# Engineering a nanobody against a Zn-ribbon motif protein

The target was a Zn-ribbon motif protein, possibly a single domain of a longer chain. Its binding site combined strands with neighbouring loops, and the binder was a nanobody (VHH).

Target sequence: MKWKEMAKPNKKGPIKTIMIFCAKCRAPLYKYRKGGKGALVKCFVERIVEDHTNKQCECPNCQSTFARETLIRGTPAYKMIGGKVMAK

Starting nanobody: EVQLVESGGGLVQPGGSLTLSCAASGSIADAEWTAWYRQAPGKKRELVAGIKRDGSTSYMDSVKGRFTISRDNAKNSVYLQMNSLRAEDTAVYYCAAVYNFGSPLELYWGQGTLVTVSS

Predicted structure:
Amino acid sequence: MKWKEMAKPNKKGPIKTIMIFCAKCRAPLYKYRKGGKGALVKCFVERIVEDHTNKQCECPNCQSTFARETLIRGTPAYKMIGGKVMAK
Amino acid sequence: EVQLVESGGGLVQPGGSLTLSCAASGSIADAEWTAWYRQAPGKKRELVAGIKRDGSTSYMDSVKGRFTISRDNAKNSVYLQMNSLRAEDTAVYYCAAVYNFGSPLELYWGQGTLVTVSS
């Protein structure tokens, strides 16, 4: 389900796969194919390899809202809320 | 690397009870968060119950009052007591733990144990 073909793979593919965790309770949120080396500001939905959430943009353990839905040049993404996630 | 091994799955009738166990090869007391997940055929894996390092617990709504997560740090084990089982609880159950080994958090999974609730 979250294993859709990576959007825009003909430009910059993901550099590495990372885990994203809830900053409040440490529960895992996403396994994500991150492109680039910068801070995790947003997650393209199509690059989410594993989605551990129950409800969109909420931690399944503590219900903290960690992101908001958005579109980036028409591509679905979650804009991360500062301080709400830890990424590896 | 931490290894997690689940046991206790099986076939049970609706209304029945079952206890799942998860043995860790490392110190479970050092885990930041430990949990049980489940995955039914064709469905997304979902969080069932979690326990934080400080002992506080959380549960998905559909299992509250029926399931209890607990931890025995001396035995490096986490348990899921499942009561009043329903057909919808049929799934492979996985133990998961998050450790902080410096500055990446690391997520570990067990191999799963099958629970079938069937009349």

Nothing was measured in an assay: all structures and effects on binding were predicted by a model. Numbering is sequential along each chain and follows no antibody scheme.

On the target, the strands contributed F21, M86 and K88, and the loops contributed C25 to P28, H52, P60 and N61. The nanobody faced the strands with CDR3, its third complementarity-determining region, and met the loops mainly with CDR1, CDR2 and framework residues. Each round edited the best design so far, called the reference, and was judged against it.

## Round 1: L105F

The model indicated that L105F weakened the interface with the target. In the reference, L105 of CDR3 lay against target F21 and M86, a hydrophobic pair well matched to leucine. The variant could not be placed reliably, so crowding by the larger ring was only a possible explanation. Leucine was kept.

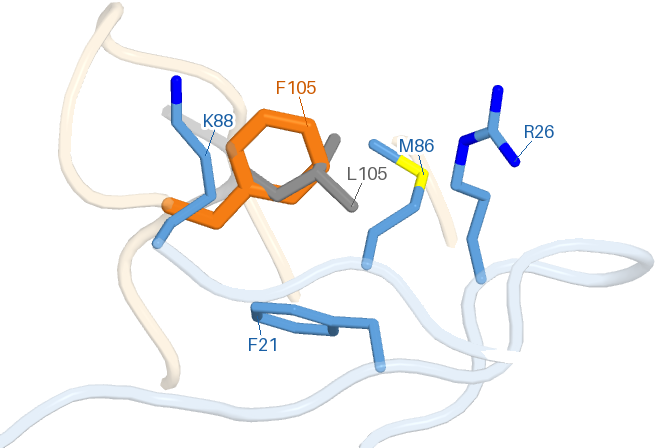
L105F beside target F21, R26, M86 and K88, with the old side chain in gray, the new one in orange and target residues in blue. Each close-up shows one of several predicted models, with close polar atoms joined by dashes; the description keeps to bonds found in a majority of the models.

## Round 2: L105I

Should the binder carry L105I, its affinity was predicted to fall sharply. Leucine's packing against target F21 and M86 gave way to an uncertain binding geometry. Isoleucine has the same size but branches closer to the backbone, which suggested that shape mattered here as well as hydrophobicity. The reference stood.

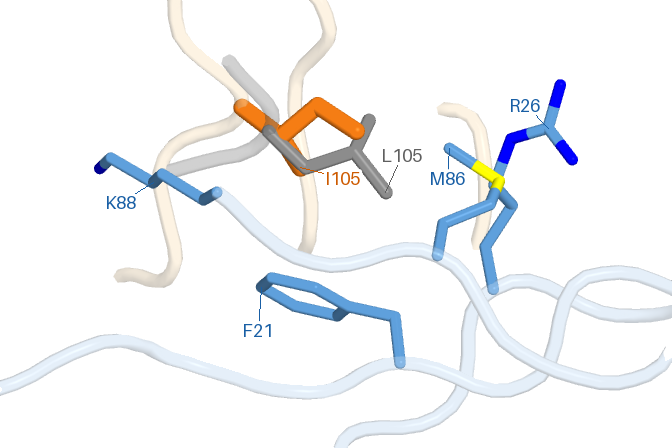
L105I with target F21, R26, M86 and K88.

## Round 3: K52Q

Checked in silico, K52Q looked like an upgrade, and the variant became the reference. Both lysine and glutamine at this CDR2 position rested against target C25, so that contact did not explain the gain. Removing a positive charge near a lysine-rich target may have helped.

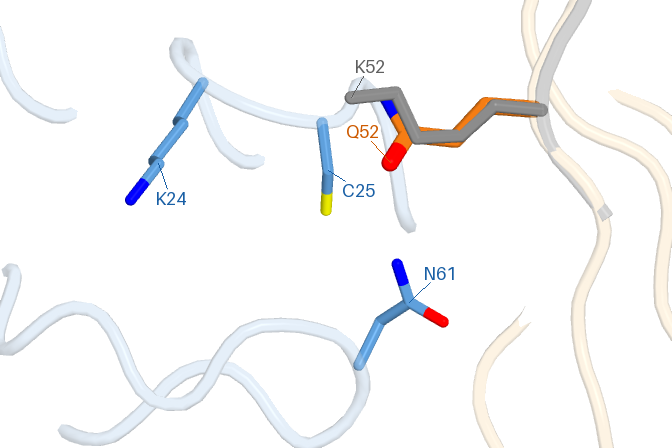
K52Q with target K24, C25 and N61.

## Round 4: P104D

In the P104D variant, the binder's modelled hold on the target was weaker. P104 of CDR3 had leaned on target K88. Although aspartate can pair with lysine, it formed no lasting target contact, and binder E32 lost its salt bridge to target R26. A nearby opposite charge was evidently not enough, and the edit was dropped.

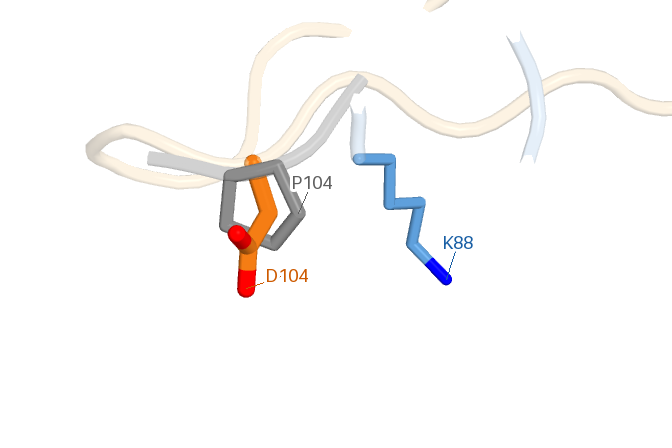
P104D with target K88.

## Round 5: L105N

Swapping in L105N was predicted to leave the nanobody a much weaker binder. In the current reference, L105 touched target F21, R26 and M86, whereas the variant had no dependable pose. A polar amide was probably a poor substitute for leucine on this largely nonpolar surface, and leucine stayed.

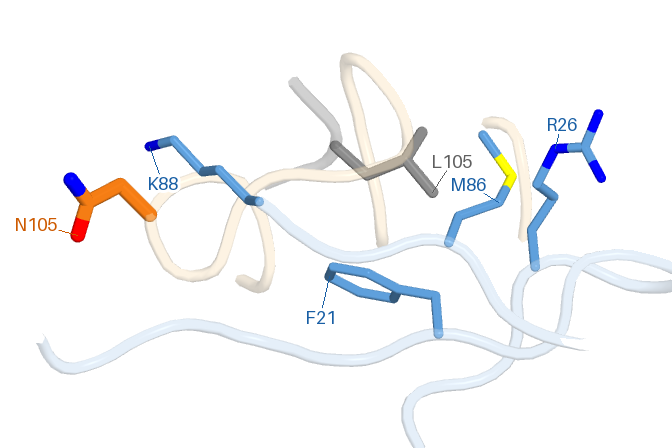
L105N, laid onto the earlier design's pose, with target F21, R26, M86 and K88.

## Round 6: E32Q and L105F

According to the model, E32Q with L105F weakened the interface, and neither was kept. In CDR1, E32 had packed against target R26 and formed a salt bridge with it, but neutral Q32 only grazed it. F105 retained leucine's partners and added target K88. Elsewhere, binder L107 reached target M19, while binder K44 lost a hydrogen bond to the backbone of target D51.

The missing salt bridge was a plausible cost, but L105F had also been unfavorable alone, so the loss could not be assigned to one edit.

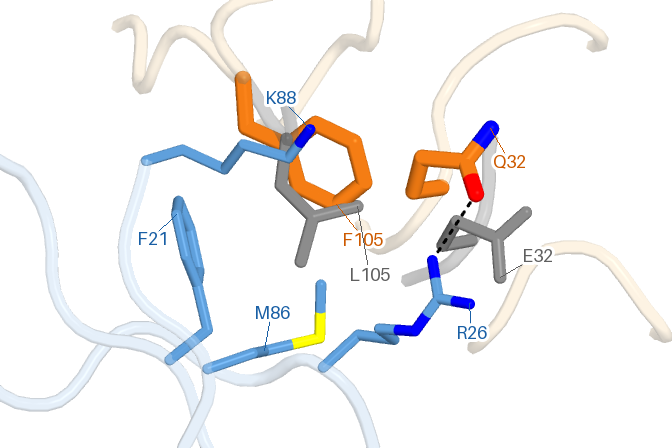
L105F and E32Q with target F21, R26, M86 and K88.

## Round 7: V98T and P104L

Should the binder carry V98T and P104L, both in CDR3, its affinity was expected to fall. T98 preserved valine's contact with target F21 and added a hydrogen bond to the backbone of target R26. However, L104 gave up proline's contact with target K88, and the salt bridge from binder E32 to target R26 disappeared. The new bond apparently did not offset these losses, though the edits were not tested apart. Both were discarded.

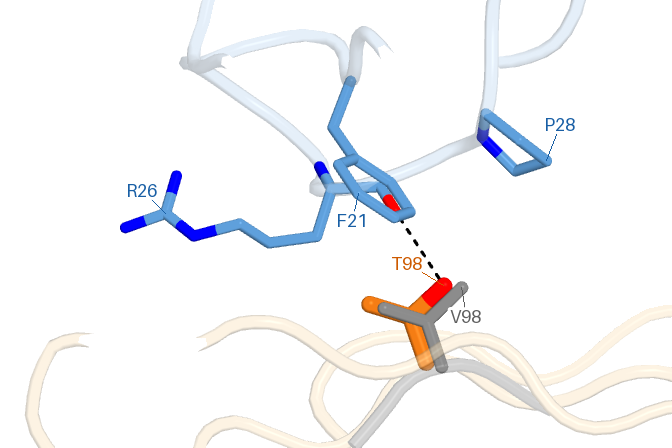
V98T with target F21, R26 and P28.

## Round 8: S58K and L105V

Examined computationally, S58K with L105V looked like a severe downgrade. S58 of CDR2 had hydrogen-bonded to target N61, and L105 had covered target F21, R26 and M86. No trustworthy complex emerged for the variant. Lysine may have been too long or valine too short, but the pair could not separate these possibilities. The reference was unchanged.

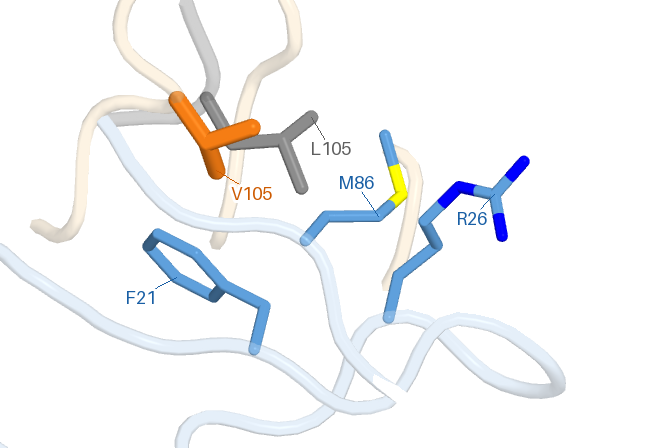
L105V, laid onto the earlier design's pose, with target F21, R26 and M86.

## Round 9: L107I

In the L107I variant, the binder's predicted hold was essentially unchanged. Isoleucine at this CDR3 position maintained leucine's packing on target F21 and P28 and also reached target M19. The exchange that had been so costly at position 105 was thus tolerated here, but with no clear benefit it was not adopted.

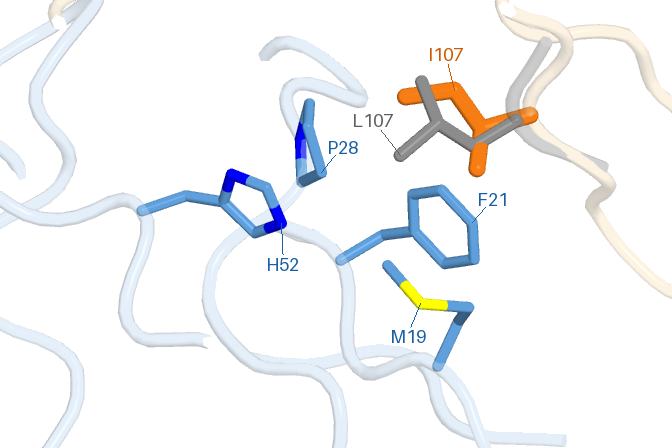
L107I with target M19, F21, P28 and H52.

## Round 10: W33S

Swapping in W33S left the nanobody a far weaker binder in the model. W33 of CDR1 had spanned target R26, A27, P28 and N61, and had hydrogen-bonded to N61. With serine, the binder could not be positioned with confidence. So small a side chain presumably could not replace an indole ring that bridged separate target loops. Tryptophan was retained.

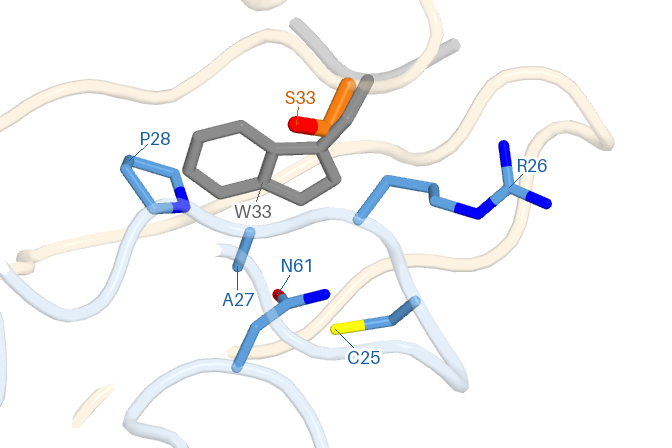
W33S with target C25, R26, A27, P28 and N61.

## Round 11: L105D

The model indicated that L105D greatly weakened the interface, and the edit was rejected. No reliable arrangement replaced leucine's contacts with target F21, R26 and M86. Burying a carboxylate against phenylalanine and methionine would strip it of water, a cost the nearby arginine probably could not repay.

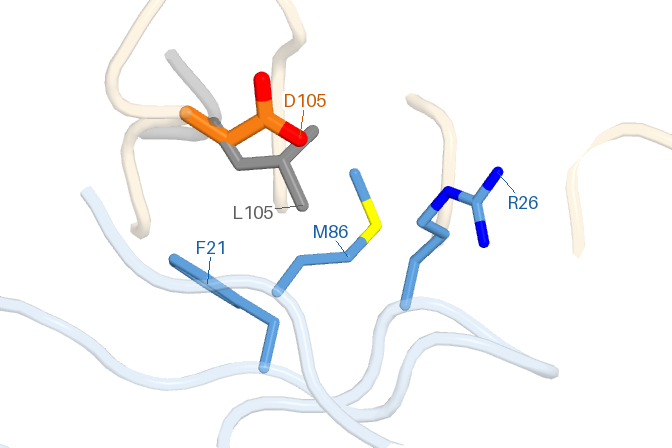
L105D, laid onto the earlier design's pose, with target F21, R26 and M86.

## Round 12: S58H

Should the binder carry S58H, its affinity was predicted to drop. Serine had touched target N61 and hydrogen-bonded to it. Histidine still touched N61 but bonded instead to the backbone of target P60 and N61, while binder L107 gained contact with target M19. These contacts did not readily explain the loss, although the ring may have fitted less comfortably. Serine stayed.

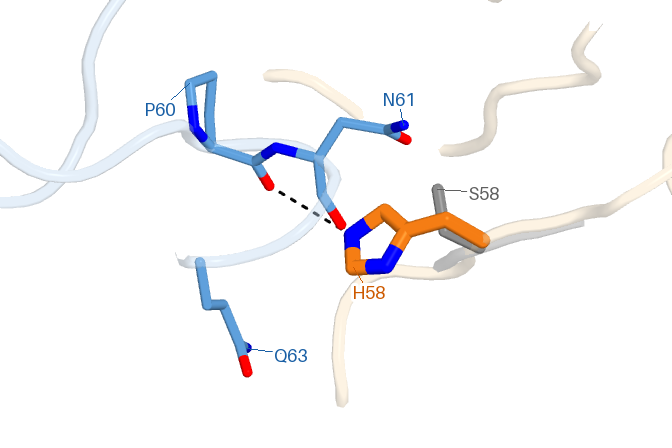
S58H with target P60, N61 and Q63.

## Round 13: E32W

Checked in silico, E32W looked like a major downgrade. Glutamate had lain along target R26 and paired with its charge, whereas the variant had no well-defined pose. Tryptophan both removed the charge and added bulk, and either change could have contributed. The reference kept E32.

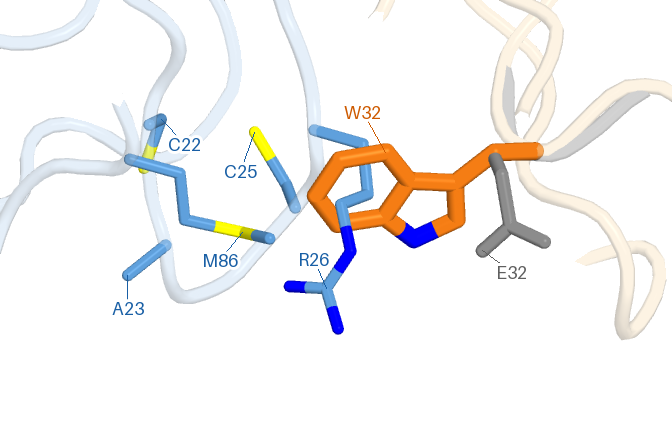
E32W, laid onto the earlier design's pose, with target C22, A23, C25, R26 and M86.

## Round 14: P104G

In the P104G variant, the binder's computed hold on the target was stronger, and this design became the reference. Proline had rested on target K88, while glycine scarcely reached it, so direct contact did not account for the gain. Glycine allows backbone angles that proline forbids and may have let CDR3 settle more favorably.

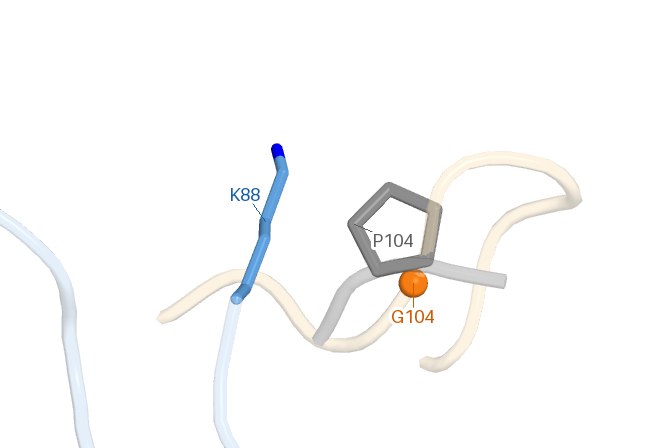
P104G with target K88.

## Round 15: Q52N and S58N

Swapping in Q52N and S58N was predicted to make the nanobody a stronger binder. Position 52 traded packing on target C25 for a hydrogen bond to target N61. At position 58, serine's hydrogen bond to N61 gave way to an asparagine that bonded to its backbone and packed against it. Short amides can both donate and accept hydrogen bonds, which seemed to suit this polar loop. Both edits entered the reference, and neither could be credited alone.

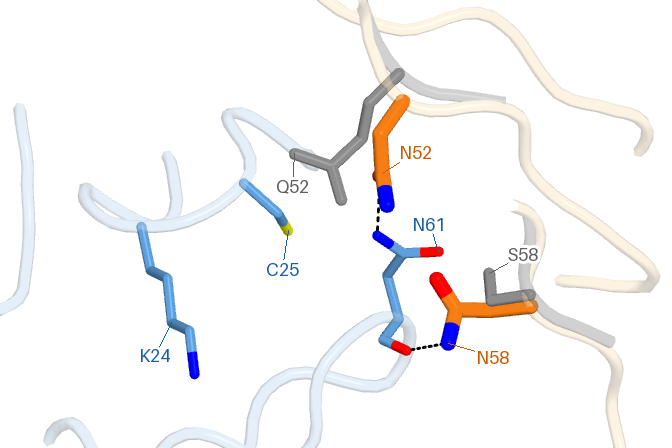
Q52N and S58N with target K24, C25 and N61.

## Round 16: E32D

According to the model, E32D left the interface about as strong as before. Aspartate reproduced glutamate's packing and salt bridge with target R26, although binder W33 lost its hydrogen bond to target N61. Charge therefore appeared to matter more than length at position 32. Glutamate remained in the reference.

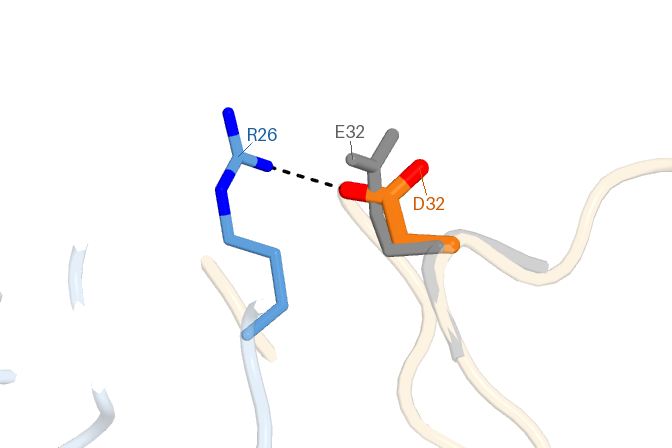
E32D with target R26.

## Round 17: T57A

Should the binder carry T57A, its affinity was expected to hold roughly steady. Neither threonine nor alanine at this CDR2 position made persistent contact with the target, consistent with a side chain outside the interface. The edit was not carried forward.

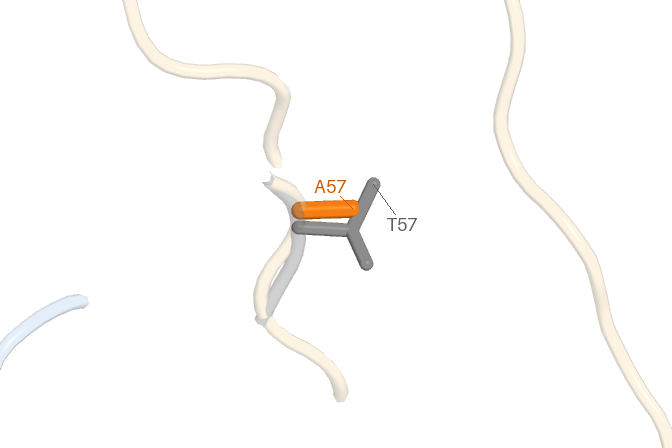
T57A, with no target residue close enough to be drawn.

## Round 18: G50V

Assessed computationally, G50V looked like a downgrade. G50 of CDR2 had only brushed target N61, and valine pressed against it. Binder W33 then lost both its packing and its hydrogen bond with N61, while binder N58 exchanged its bond to the N61 backbone for another to the same residue. Binder Y37 gained a hydrogen bond to target H52. Valine probably took up room needed for the tryptophan contact, and glycine was kept.

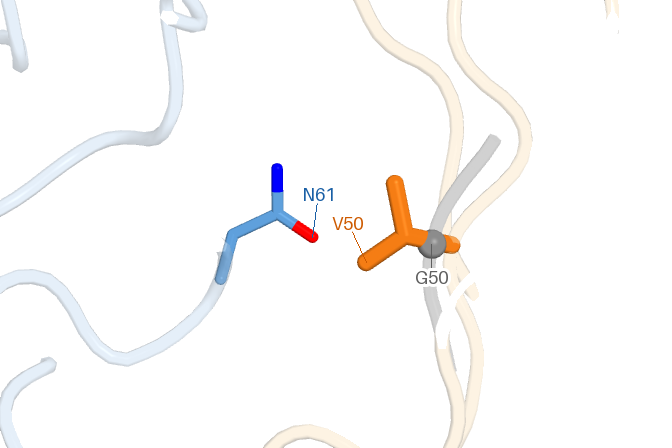
G50V with target N61.

## Round 19: G104Q

In the G104Q variant, the binder's predicted hold was weaker. Glutamine, like glycine, made only glancing contact with target K88, so the contacts offered no explanation. The result fitted the idea that this position benefited from glycine's backbone freedom, and the reference stood.

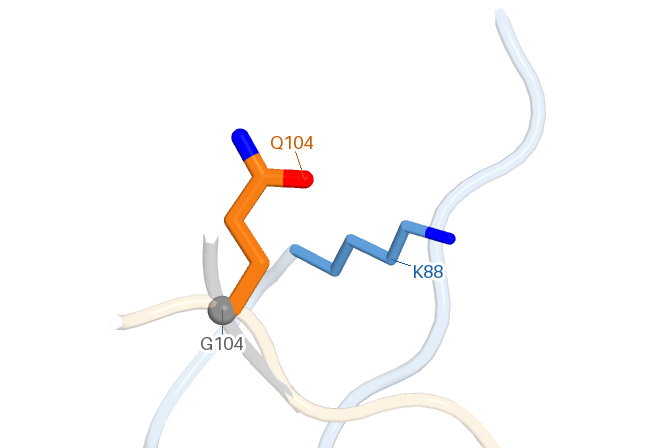
G104Q with target K88.

## The final design and the target's preferences

The best design was the reference established in round 15. It differed from the start by K52N, S58N and P104G, ranked far above it in predicted binding, and had a confidently modelled interface.

Final nanobody: EVQLVESGGGLVQPGGSLTLSCAASGSIADAEWTAWYRQAPGKKRELVAGINRDGSTNYMDSVKGRFTISRDNAKNSVYLQMNSLRAEDTAVYYCAAVYNFGSGLELYWGQGTLVTVSS

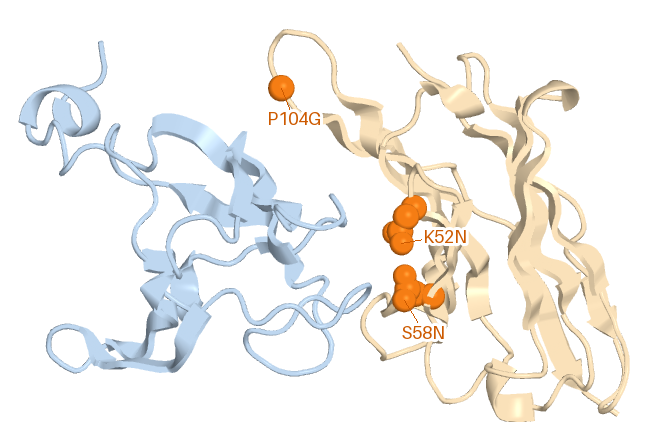
The whole final complex, with the target in pale blue, the binder in pale orange and side chains that differ from the start as orange spheres.

Against the target's strands, the predictions favored a hydrophobic CDR3, with binder V98, L105 and L107 gathered around target F21. Position 105 called for leucine, since aromatic, beta-branched, polar and charged replacements all fared worse, whereas position 107 also accepted isoleucine. Glycine was the preferred residue at 104. In the final model, binder E106 formed a salt bridge with target K88, framework L47 lay against target P60 and N61, and framework W109 met target H52, although none of these binder positions was varied.

Against the target's loops, the predictions favored an acidic residue at binder position 32 to pair with target R26, tryptophan at 33 to span the loops, and asparagines at 52 and 58, taken together, to hydrogen-bond with target N61. They argued against removing the charge at 32, shrinking W33, replacing L105, or crowding target N61 with valine at binder position 50 or a bulky side chain at 58.